# Side-chain swaps in an antibody Fv against an Acinetobacter Lar family protein

How does an antibody grip a surface where so much of the chemistry is backbone? The site on this target, a Lar family restriction alleviation protein from Acinetobacter, combines glycine-rich strands with short loops. A leucine and a phenylalanine sit among polar groups, so a binder has to cover hydrophobic surface while replacing the hydrogen bonds that the neighbouring atoms would otherwise make with water.

Target sequence: MDFQNIIKARQAITDKHGTKKPQLTFGGEMPCPICDKGTLGYQISAVNGHINASCETEECVHWME

Starting Fv: VH: QVQLVQSGAEVKKPGASVKVSCETSGYTNTVYLMSWVRQAPGHGLEWMGWILSGFGLINYAQKLQGRVTMTTDTSTSTAYMELRSLRSDDTAVYYCARLDERIMSYAYWGQGTLVTVSS VL: DIQMTQSPSSVSASVGDRVTITCRASQGIEDALAWFQHKPGKAPKLLIYAADNLQSGVPSRFSGSGSGTDFTLTISSLQPEDFATYYCQQLYNNTVTFGQGTRLEIK

Predicted starting complex, target first:
């Protein structure tokens, strides 16, 4: 697991949505900032603001908080 | 332009089940938050629950716990709502509504599906 | 559950009138409130999000205000196409609740 890639991808999500805990658990997709080929799918929790995300590209970036 | 197209009207008997579909076009994301909302004749809008496609998270309205199932099929961009053990007071127009995550509000709505439950 | 109470239940008004509809939450919901217009045979239409933001394509005669527990939708000069039922909706802390609705009728 490459923590620098996780930090970069997480930053892209928080750059888009901010760092404030959302009122509804929601999610989205963006072009993956790590591999530039795949789609990064993500979810942001209304309970605690934690982010779960996964790139569709094999061996790219995936994490759960 | 985002469009949500729902399945056609249905007539059911008490005790049966109904499954309403909601297909999205003009929006390619497989991760999205979909709510289902209904309106019985002479009543206001009632939220039924939401499902987060791609992550399998679900929150049903407490009143409907145990009778409702929401699912999605990402290969067809379609969301489903199934309501079981139908009663006459489930007669309503059923809507799907998709969250616009940029504004955190339900900006996109299906045309509605009339479900009539009568003996 | 967060209860949303709208006032009035109905209002009768003329074209050109200023109309104010209120919505009260049973607990604080910050600005997590939306307003919808609903006409028979049509899907609900989003007017206002996050209490006071006008949705794209909605006429500027619609405005929202409030935070916490008390919220207001205002139509500054009523038009013939504005006769509809209006709903507030809270979207706070993973829950969603509609108000009971306010029917706006032609006088």
């Amino acid at each position: 697991m490459d923590f620098q890639n996780i930090i970069k991808a997480r930053q892209a999500i928080t750059d888009k949505h901010g760092t404030k805990k959302p009122q509804l658990t929601f999610g989205g997709e963006m072009p993956c900032p790590i591999c530039d080929k795949g789609t990064l799918g993500y979810q942001i929790s209304a309970v605690n603001g934690h982010i779960n995300a996964s790139c569709e590209t094999e061996e790219c970036v995936h994490w759960m908080e | 332009q985002v469009q949500l197209v729902q399945s056609g009207a249905e007539v059911k008997k008490p005790g049966a089940s109904v499954k309403v579909s909601c297909e999205t076009s003009g929006y390619t994301n497989t991760v999205y938050l979909m709510s289902w909302v209904r309106q019985a004749p002479g009543h206001g809008l009632e939220w039924m629950g939401w499902i987060l496609s791609g992550f399998g998270l679900i929150n049903y309205a407490q009143k409907l716990q145990g009778r409702v199932t929401m699912t999605t099929d990402t290969s067809t961009s379609t969301a489903y709502m199934e309501l079981r053990s139908l009663r006459s007071d489930d007669t309503a127009v059923y809507y799907c509504a998709r969250l616009d995550e940029r504004i955190m509000s339900y900006a996109y709505w299906g045309q509605g599906t009339l479900v009539t439950v009568s003996s | 559950d967060i209860q949303m109470t709208q006032s009035p239940s109905s209002v009768s008004a003329s074209v050109g009138d200023r109309v104010t509809i209120t919505c009260r939450a049973s607990q604080g919901i910050e600005d997590a409130l939306a307003w919808f217009q609903h006409k028979p045979g049509k899907a609900p239409k989003l007017l206002i999000y996050a209490a006071d933001n006008l949705q794209s394509g909605v006429p500027s005669r619609f405005s929202g205000s409030g935070s916490g527990t008390d919220f207001t939708l205002t139509i500054s000069s009523l038009q013939p196409e504005d006769f509809a039922t209006y709903y507030c909706q809270q979207l706070y802390n993973n829950t969603v609740t509609f108000g009971q609705g306010t029917r706006l009728e032609i006088k």

Nothing here has been tested at the bench: the structures and all changes in binding are computed. Binder residues carry H: for the heavy chain or L: for the light chain, and residues without a prefix belong to the target. Numbering runs sequentially along each chain. Each variant is compared with the baseline, the best design up to that point.

## Variant 1: H:L52→Y + H:M104→V + L:N94→M

Predicted binding is sharply reduced. In the baseline, H:L52 and H:M104 both lie against F26, while L:N94 in CDR-L3 hydrogen bonds to Q23 and T25. The variant cannot be placed reliably, so its contacts are unknown. Methionine lacks the polar amide of asparagine, but either swap around F26 could also be responsible.

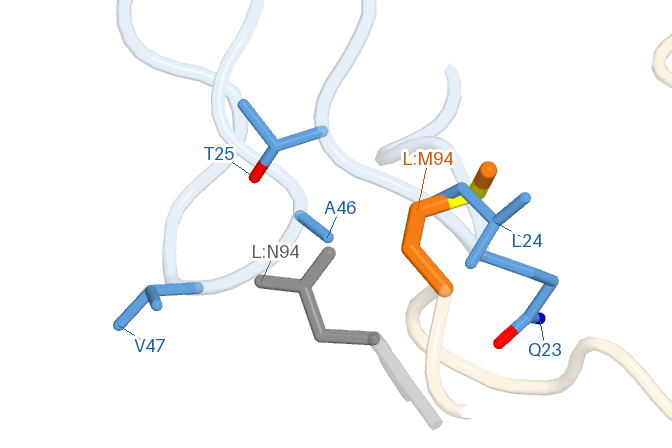
L:N94→M is overlaid on the baseline pose near Q23, T25 and A46, with the old side chain gray, the new one orange and target residues blue. Here and below, any dashes link polar atoms that lie close in one sampled model; the text counts only contacts that most of the models share.

## Variant 2: H:N29→L + H:L33→V + L:N93→H

These swaps reduce predicted binding. H:L29 gives up the contact with E29, and H:V33 only grazes T25 to G27, where the leucine rests on L24. L:H93 keeps the backbone-to-backbone bond with Q23. CDR-H1 appears to shift, since H:T30 loses its bonds to E29 while H:T28 gains one. New contacts with G28 apparently do not compensate.

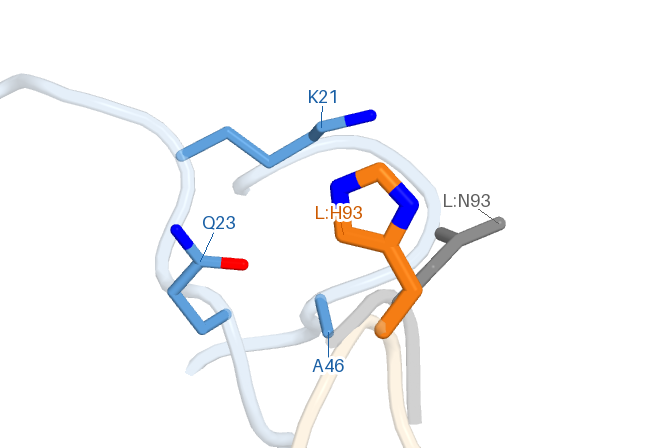
L:N93→H is shown with K21, Q23 and A46.

## Variant 3: H:V31→F + H:F55→D

Predicted binding is greatly reduced. H:F55 in CDR-H2 spreads its ring over G41, Y42, Q43 and N52, whereas aspartate offers only a hydrogen bond to Q43. H:F31 reaches G41 and bonds to the G28 backbone but lets go of E29. Losing the broad aromatic cover is a plausible cost, though the two swaps are not separated.

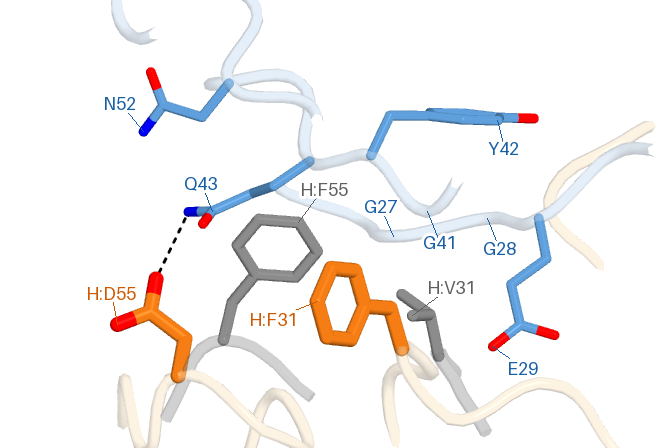
H:V31→F + H:F55→D are shown with G27 to E29, G41 to Q43, and N52.

## Variant 4: H:V31→P + L:T95→Y

The pair leaves predicted binding much reduced, with no trustworthy bound structure. In the baseline, H:V31 follows G27 to E29 and bonds to E29 through its backbone. Proline has no backbone NH and restricts loop shape, which may spoil that arrangement. Tyrosine also adds bulk where L:T95 only brushes L24.

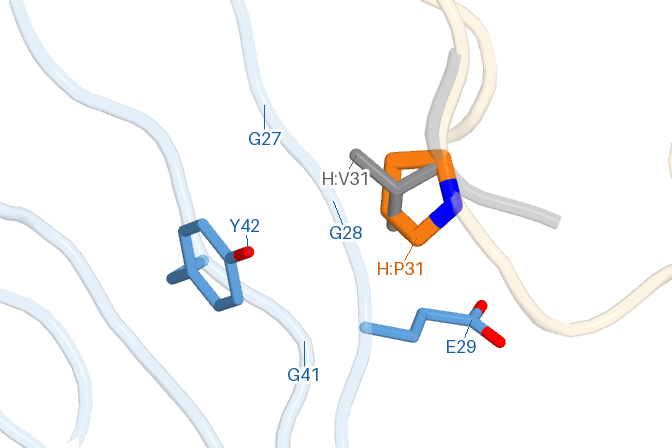
H:V31→P is overlaid on the baseline pose beside G27, G28 and E29.

## Variant 5: L:N94→W

This swap alone strongly reduces predicted binding. The asparagine bonds to Q23 and T25 and sits against A46, while the tryptophan variant has no dependable placement. A large indole probably cannot fit between these target loops or reproduce the polar contacts there.

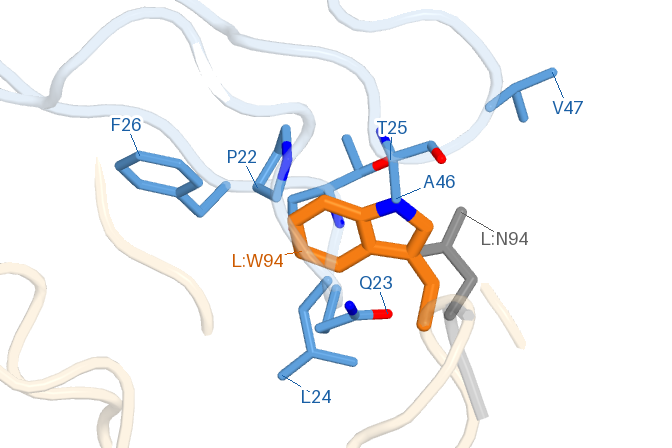
L:N94→W is overlaid on the baseline pose among Q23, T25, A46 and V47.

## Variant 6: L:N94→D

Predicted binding is improved, and L:D94 enters the baseline. Aspartate is about the size of asparagine and still hydrogen bonds to T25, although the position's other contacts drop out of this model and the hold of L:Y92 and L:N93 on Q23 loosens.

The gains appear elsewhere: H:L99 and H:M104 meet L24, and H:F55 reaches A53. The heavy chain may be settling more closely, but the local contacts do not explain the improvement.

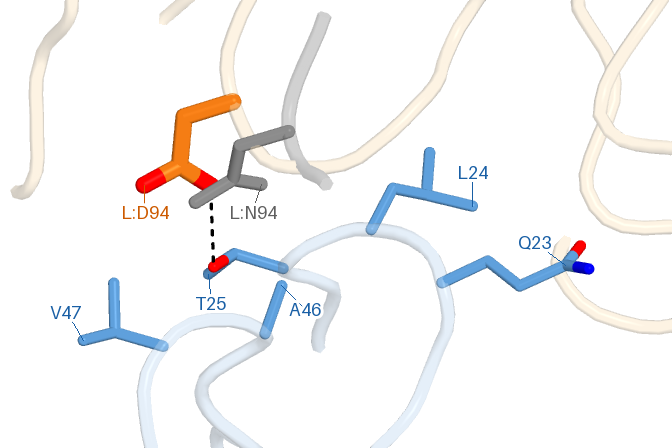
L:N94→D is shown with Q23, T25 and A46.

## Variant 7: H:V31→T + L:L91→S

Here predicted binding is reduced. H:T31 preserves the valine's contacts and adds a hydrogen bond to E29. L:S91, however, hardly reaches L24, which the leucine covers. The likely reading is that an extra polar bond does not repay the lost hydrophobic contact, though neither swap is tested alone.

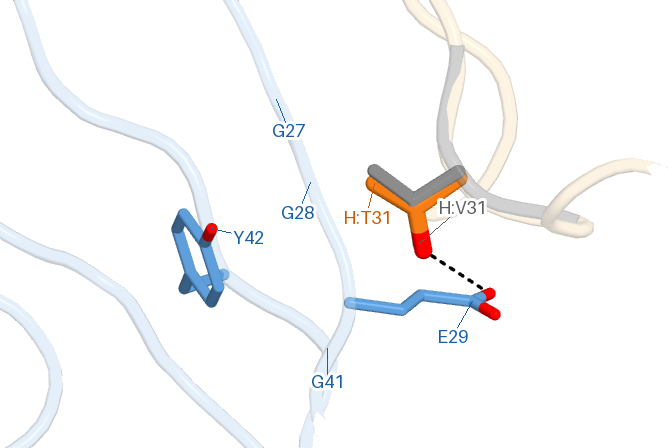
H:V31→T is shown beside G27, G28 and E29.

## Variant 8: L:A32→N + L:L91→I

Predicted binding is essentially unchanged, so the baseline stays. L:N32 still touches Q23, and L:I91 keeps a hydrocarbon side chain against L24. H:L33, H:W50 and H:Y106 gain contact with L24, while H:M104 loses it and L:E30 loses its bond to Q23. The gains and losses seem to cancel.

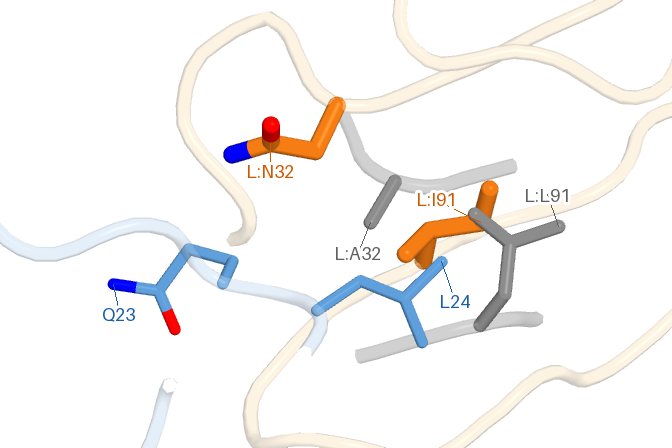
L:A32→N + L:L91→I are shown with Q23 and L24.

## Variant 9: L:Y92→A + L:D94→T

Predicted binding is severely reduced, and the bound arrangement becomes uncertain. Threonine can hydrogen bond, but it is branched and neutral and may not meet T25 as aspartate does. L:Y92 only skims Q23 in the baseline, yet its ring could help shape CDR-L3, so either swap may matter.

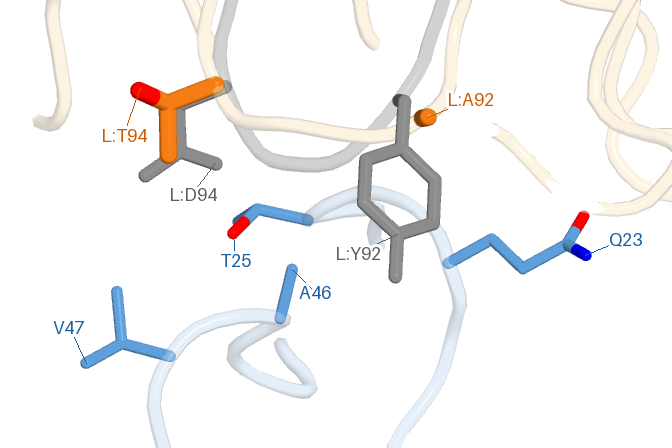
L:Y92→A + L:D94→T are overlaid on the baseline pose near Q23, T25 and A46.

## Variant 10: H:L33→M

This leaves predicted binding about unchanged, and the swap is not kept. The baseline leucine makes only glancing contact with L24 and T25, while the longer methionine reaches F26. That ring already has partners, so another flexible one may add little.

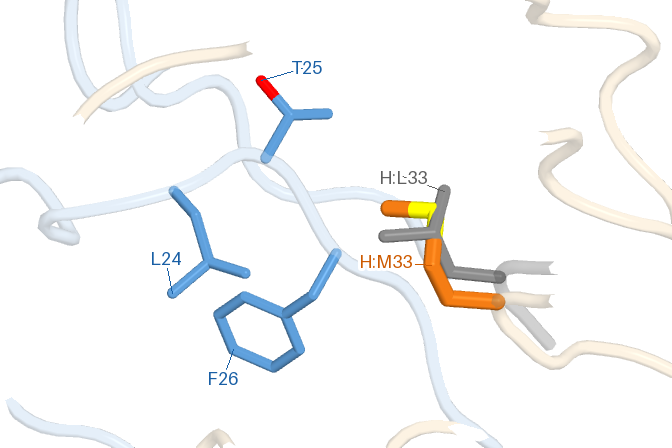
H:L33→M is shown with L24, T25 and F26.

## Variant 11: H:L33→Y + H:E101→W + L:N93→L

Together these reduce predicted binding by a wide margin. In the baseline, H:L33 lies near L24 and T25, H:E101 leans on F26, and L:N93 pairs its backbone with that of Q23. Two large aromatics could crowd the centre of the site, but there is no reliable structure to confirm it.

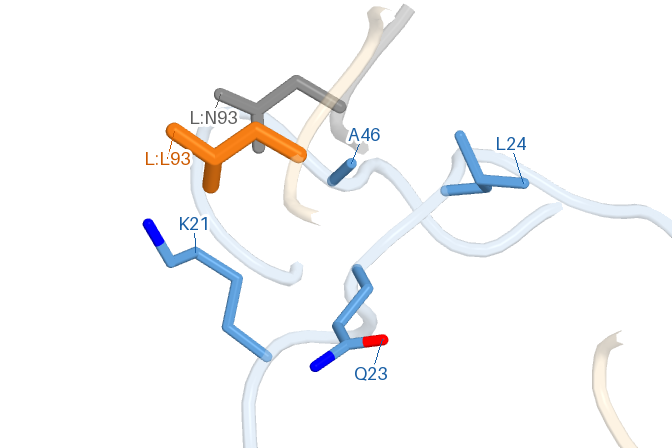
L:N93→L is shown with K21, Q23, L24 and A46.

## Variant 12: H:L57→R + L:A32→V

Predicted binding is improved, and both swaps carry forward. H:L57 in CDR-H2 scarcely meets T25 and Q43, whereas arginine lies along both and hydrogen bonds to S45. Its long stem and polar tip seem suited to this polar surface. L:V32 retains the contact with Q23 using a larger side chain.

Elsewhere, H:L52 gains G27 and H:E101 leaves F26. The arginine makes the more visible change, but the credit belongs to the pair.

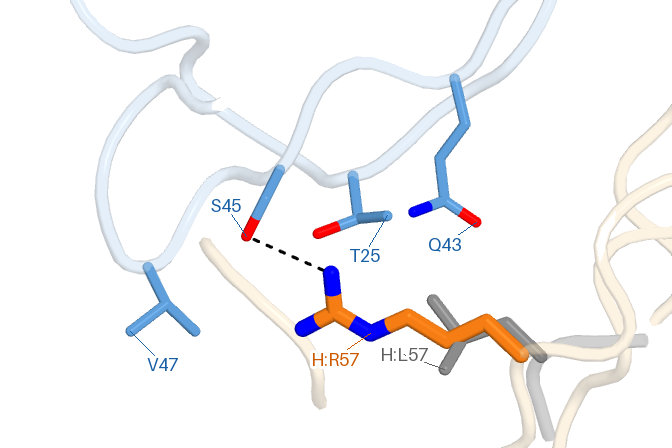
H:L57→R is shown with T25, Q43, S45 and V47.

## Variant 13: H:L33→N + H:G54→K + H:M104→I

The combination improves predicted binding and becomes the baseline. H:N33 turns a marginal contact into a hydrogen bond with the T25 backbone. H:I104 stays on F26 but gives up L24, and H:K54 just brushes S54, where glycine has no consistent contact.

CDR-H1 also rearranges: H:Y32 now lies over G28 and E29 and bonds to E29 in place of H:T30. Satisfying a target backbone group with a small amide is an attractive explanation, but no swap is isolated.

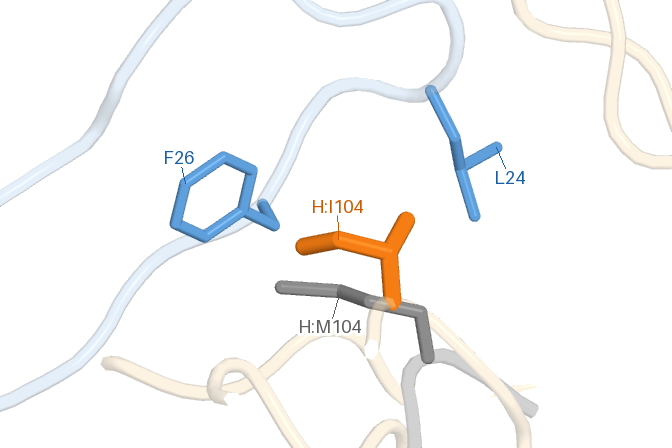
H:M104→I is shown with L24 and F26.

## Variant 14: H:Y106→N + L:L91→F

Predicted binding is heavily reduced. Both original residues contact L24. L:F91 still does, but H:N106 no longer engages the target, and H:Y32 loses its G28 contact and its bond to E29. Removing the tyrosine may uncover L24, or the bulkier phenylalanine may push the interface out of position.

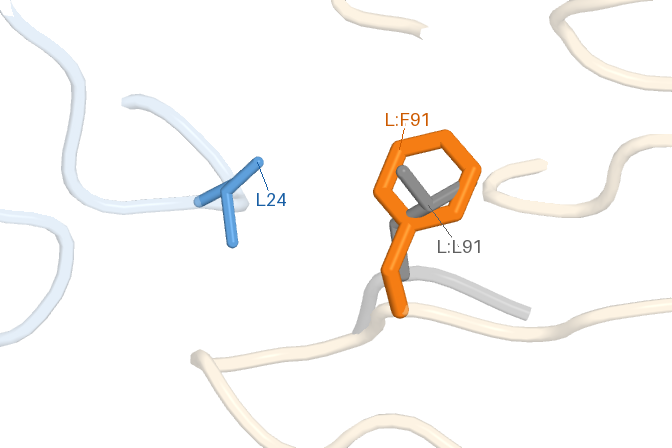
L:L91→F is shown against L24.

## Variant 15: H:L99→S

A large reduction in predicted binding follows from this single swap. H:L99 in CDR-H3 bridges L24 and F26, while serine keeps only a faint contact with L24. H:W50 also loses L24, H:E101 loses H17, and L:Y92 loses Q23. The leucine appears to fill a hydrophobic space and to keep surrounding contacts in place.

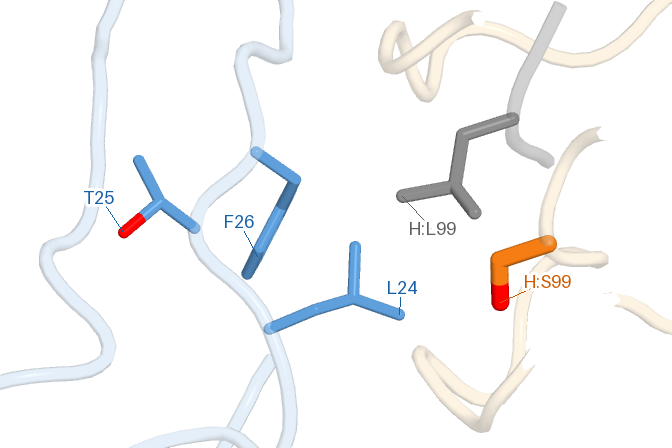
H:L99→S is shown with L24, T25 and F26.

## Variant 16: H:R57→T

Predicted binding is effectively unchanged, and arginine stays in the baseline. Threonine exchanges the hydrogen bond to S45 for one to Q43. This suggests that neither length nor positive charge is essential here, and that either polar partner will serve.

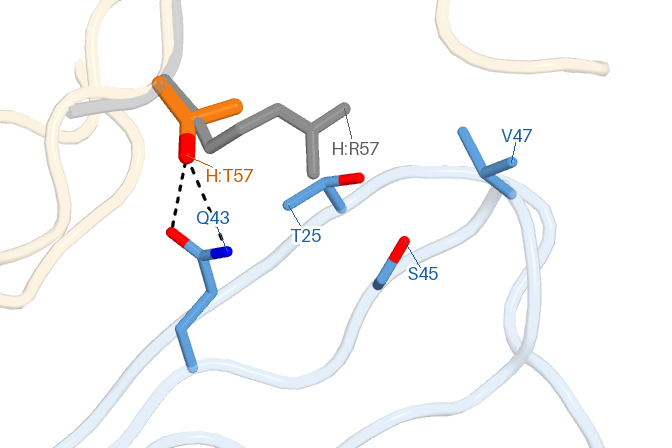
H:R57→T is shown with T25, Q43 and S45.

## Variant 17: H:L52→S + H:F55→N + L:Y92→D

With these swaps, predicted binding is drastically reduced and no credible complex emerges. In the baseline, H:L52 covers T25, F26 and Q43, H:F55 spans G41 to Q43 plus N52 and A53, and L:Y92 rests on Q23. Making all three smaller and more polar probably removes too much close-fitting surface.

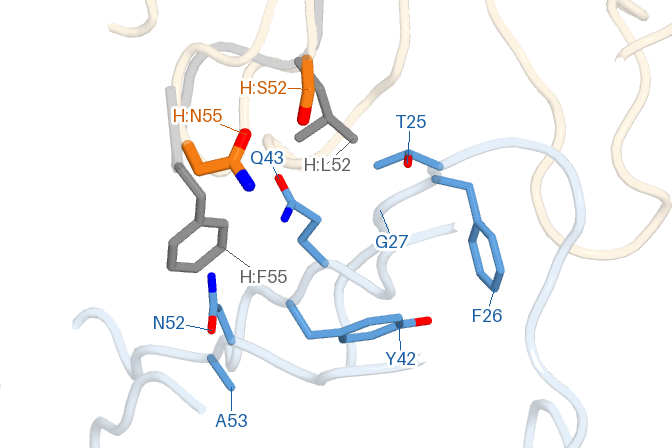
H:L52→S + H:F55→N are overlaid on the baseline pose near F26, Y42, Q43 and N52.

## Variant 18: H:N33→T + H:L52→W + H:E101→F

Predicted binding is greatly reduced, and the new contacts cannot be assigned. In the baseline, H:E101 forms a salt bridge with K16 while touching H17 and F26, and phenylalanine cannot supply that charge. Threonine may miss the T25 backbone that H:N33 reaches, and tryptophan may overfill the space of H:L52 between F26 and Q43.

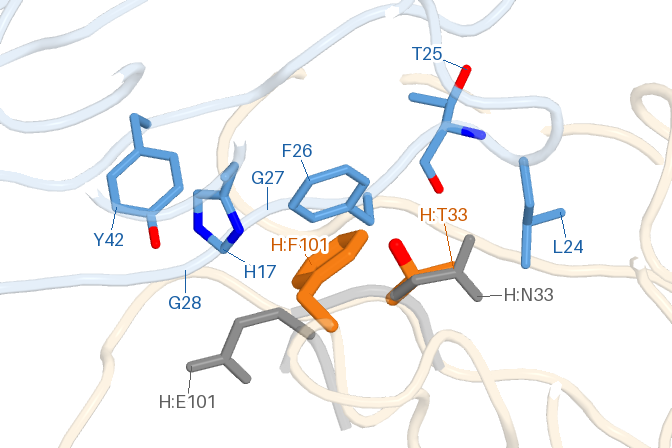
H:N33→T + H:E101→F are overlaid on the baseline pose near H17, T25 and F26.

## The resulting design

The best design overall is variant 13, whose predicted binding is greatly improved over the start. It carries H:L33→N + H:G54→K + H:L57→R + H:M104→I + L:A32→V + L:N94→D.

Its sequence: VH: QVQLVQSGAEVKKPGASVKVSCETSGYTNTVYNMSWVRQAPGHGLEWMGWILSKFGRINYAQKLQGRVTMTTDTSTSTAYMELRSLRSDDTAVYYCARLDERIISYAYWGQGTLVTVSS VL: DIQMTQSPSSVSASVGDRVTITCRASQGIEDVLAWFQHKPGKAPKLLIYAADNLQSGVPSRFSGSGSGTDFTLTISSLQPEDFATYYCQQLYNDTVTFGQGTRLEIK

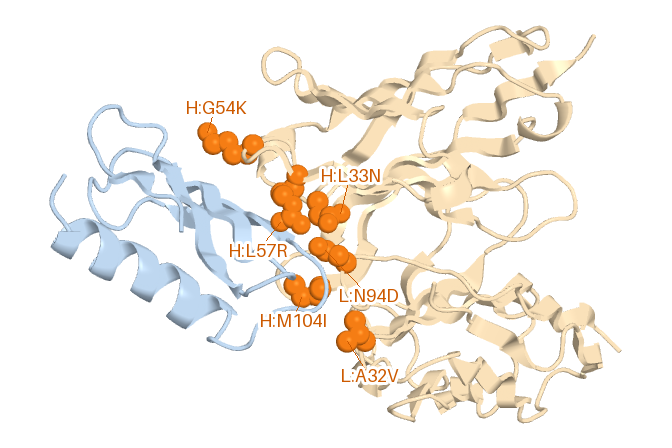
The whole complex is shown with the target pale blue, the binder pale orange and side chains that differ from the start as orange spheres.

## What this target wants from a binder

The predictions favor a hydrophobic centre around L24 and F26. H:L99 contacts both and has the clearest evidence behind it. H:W50, H:Y106 and L:L91 surround L24, H:L52 and H:I104 meet F26, and H:F55 lays an aromatic ring across the adjoining strands.

Around that centre, they favor compact polar groups and backbone pairing. Aspartate is the best residue tried at L:94, and in the resulting design it bonds to T25 and joins L:N93 in pairing with the Q23 backbone. H:N33 bonds to the T25 backbone, H:V31 and H:Y32 hold G28 and E29, and H:E101 pairs with K16, although their separate contributions are untested. H:57 accepts either arginine or threonine as a hydrogen-bonding side chain.

The predictions argue most directly against a bulky residue at L:94 or a small polar one at H:99. Combined swaps also suggest avoiding proline at H:31, large aromatics at H:33, H:52 or H:101, and small polar replacements for H:F55, H:Y106 or L:L91.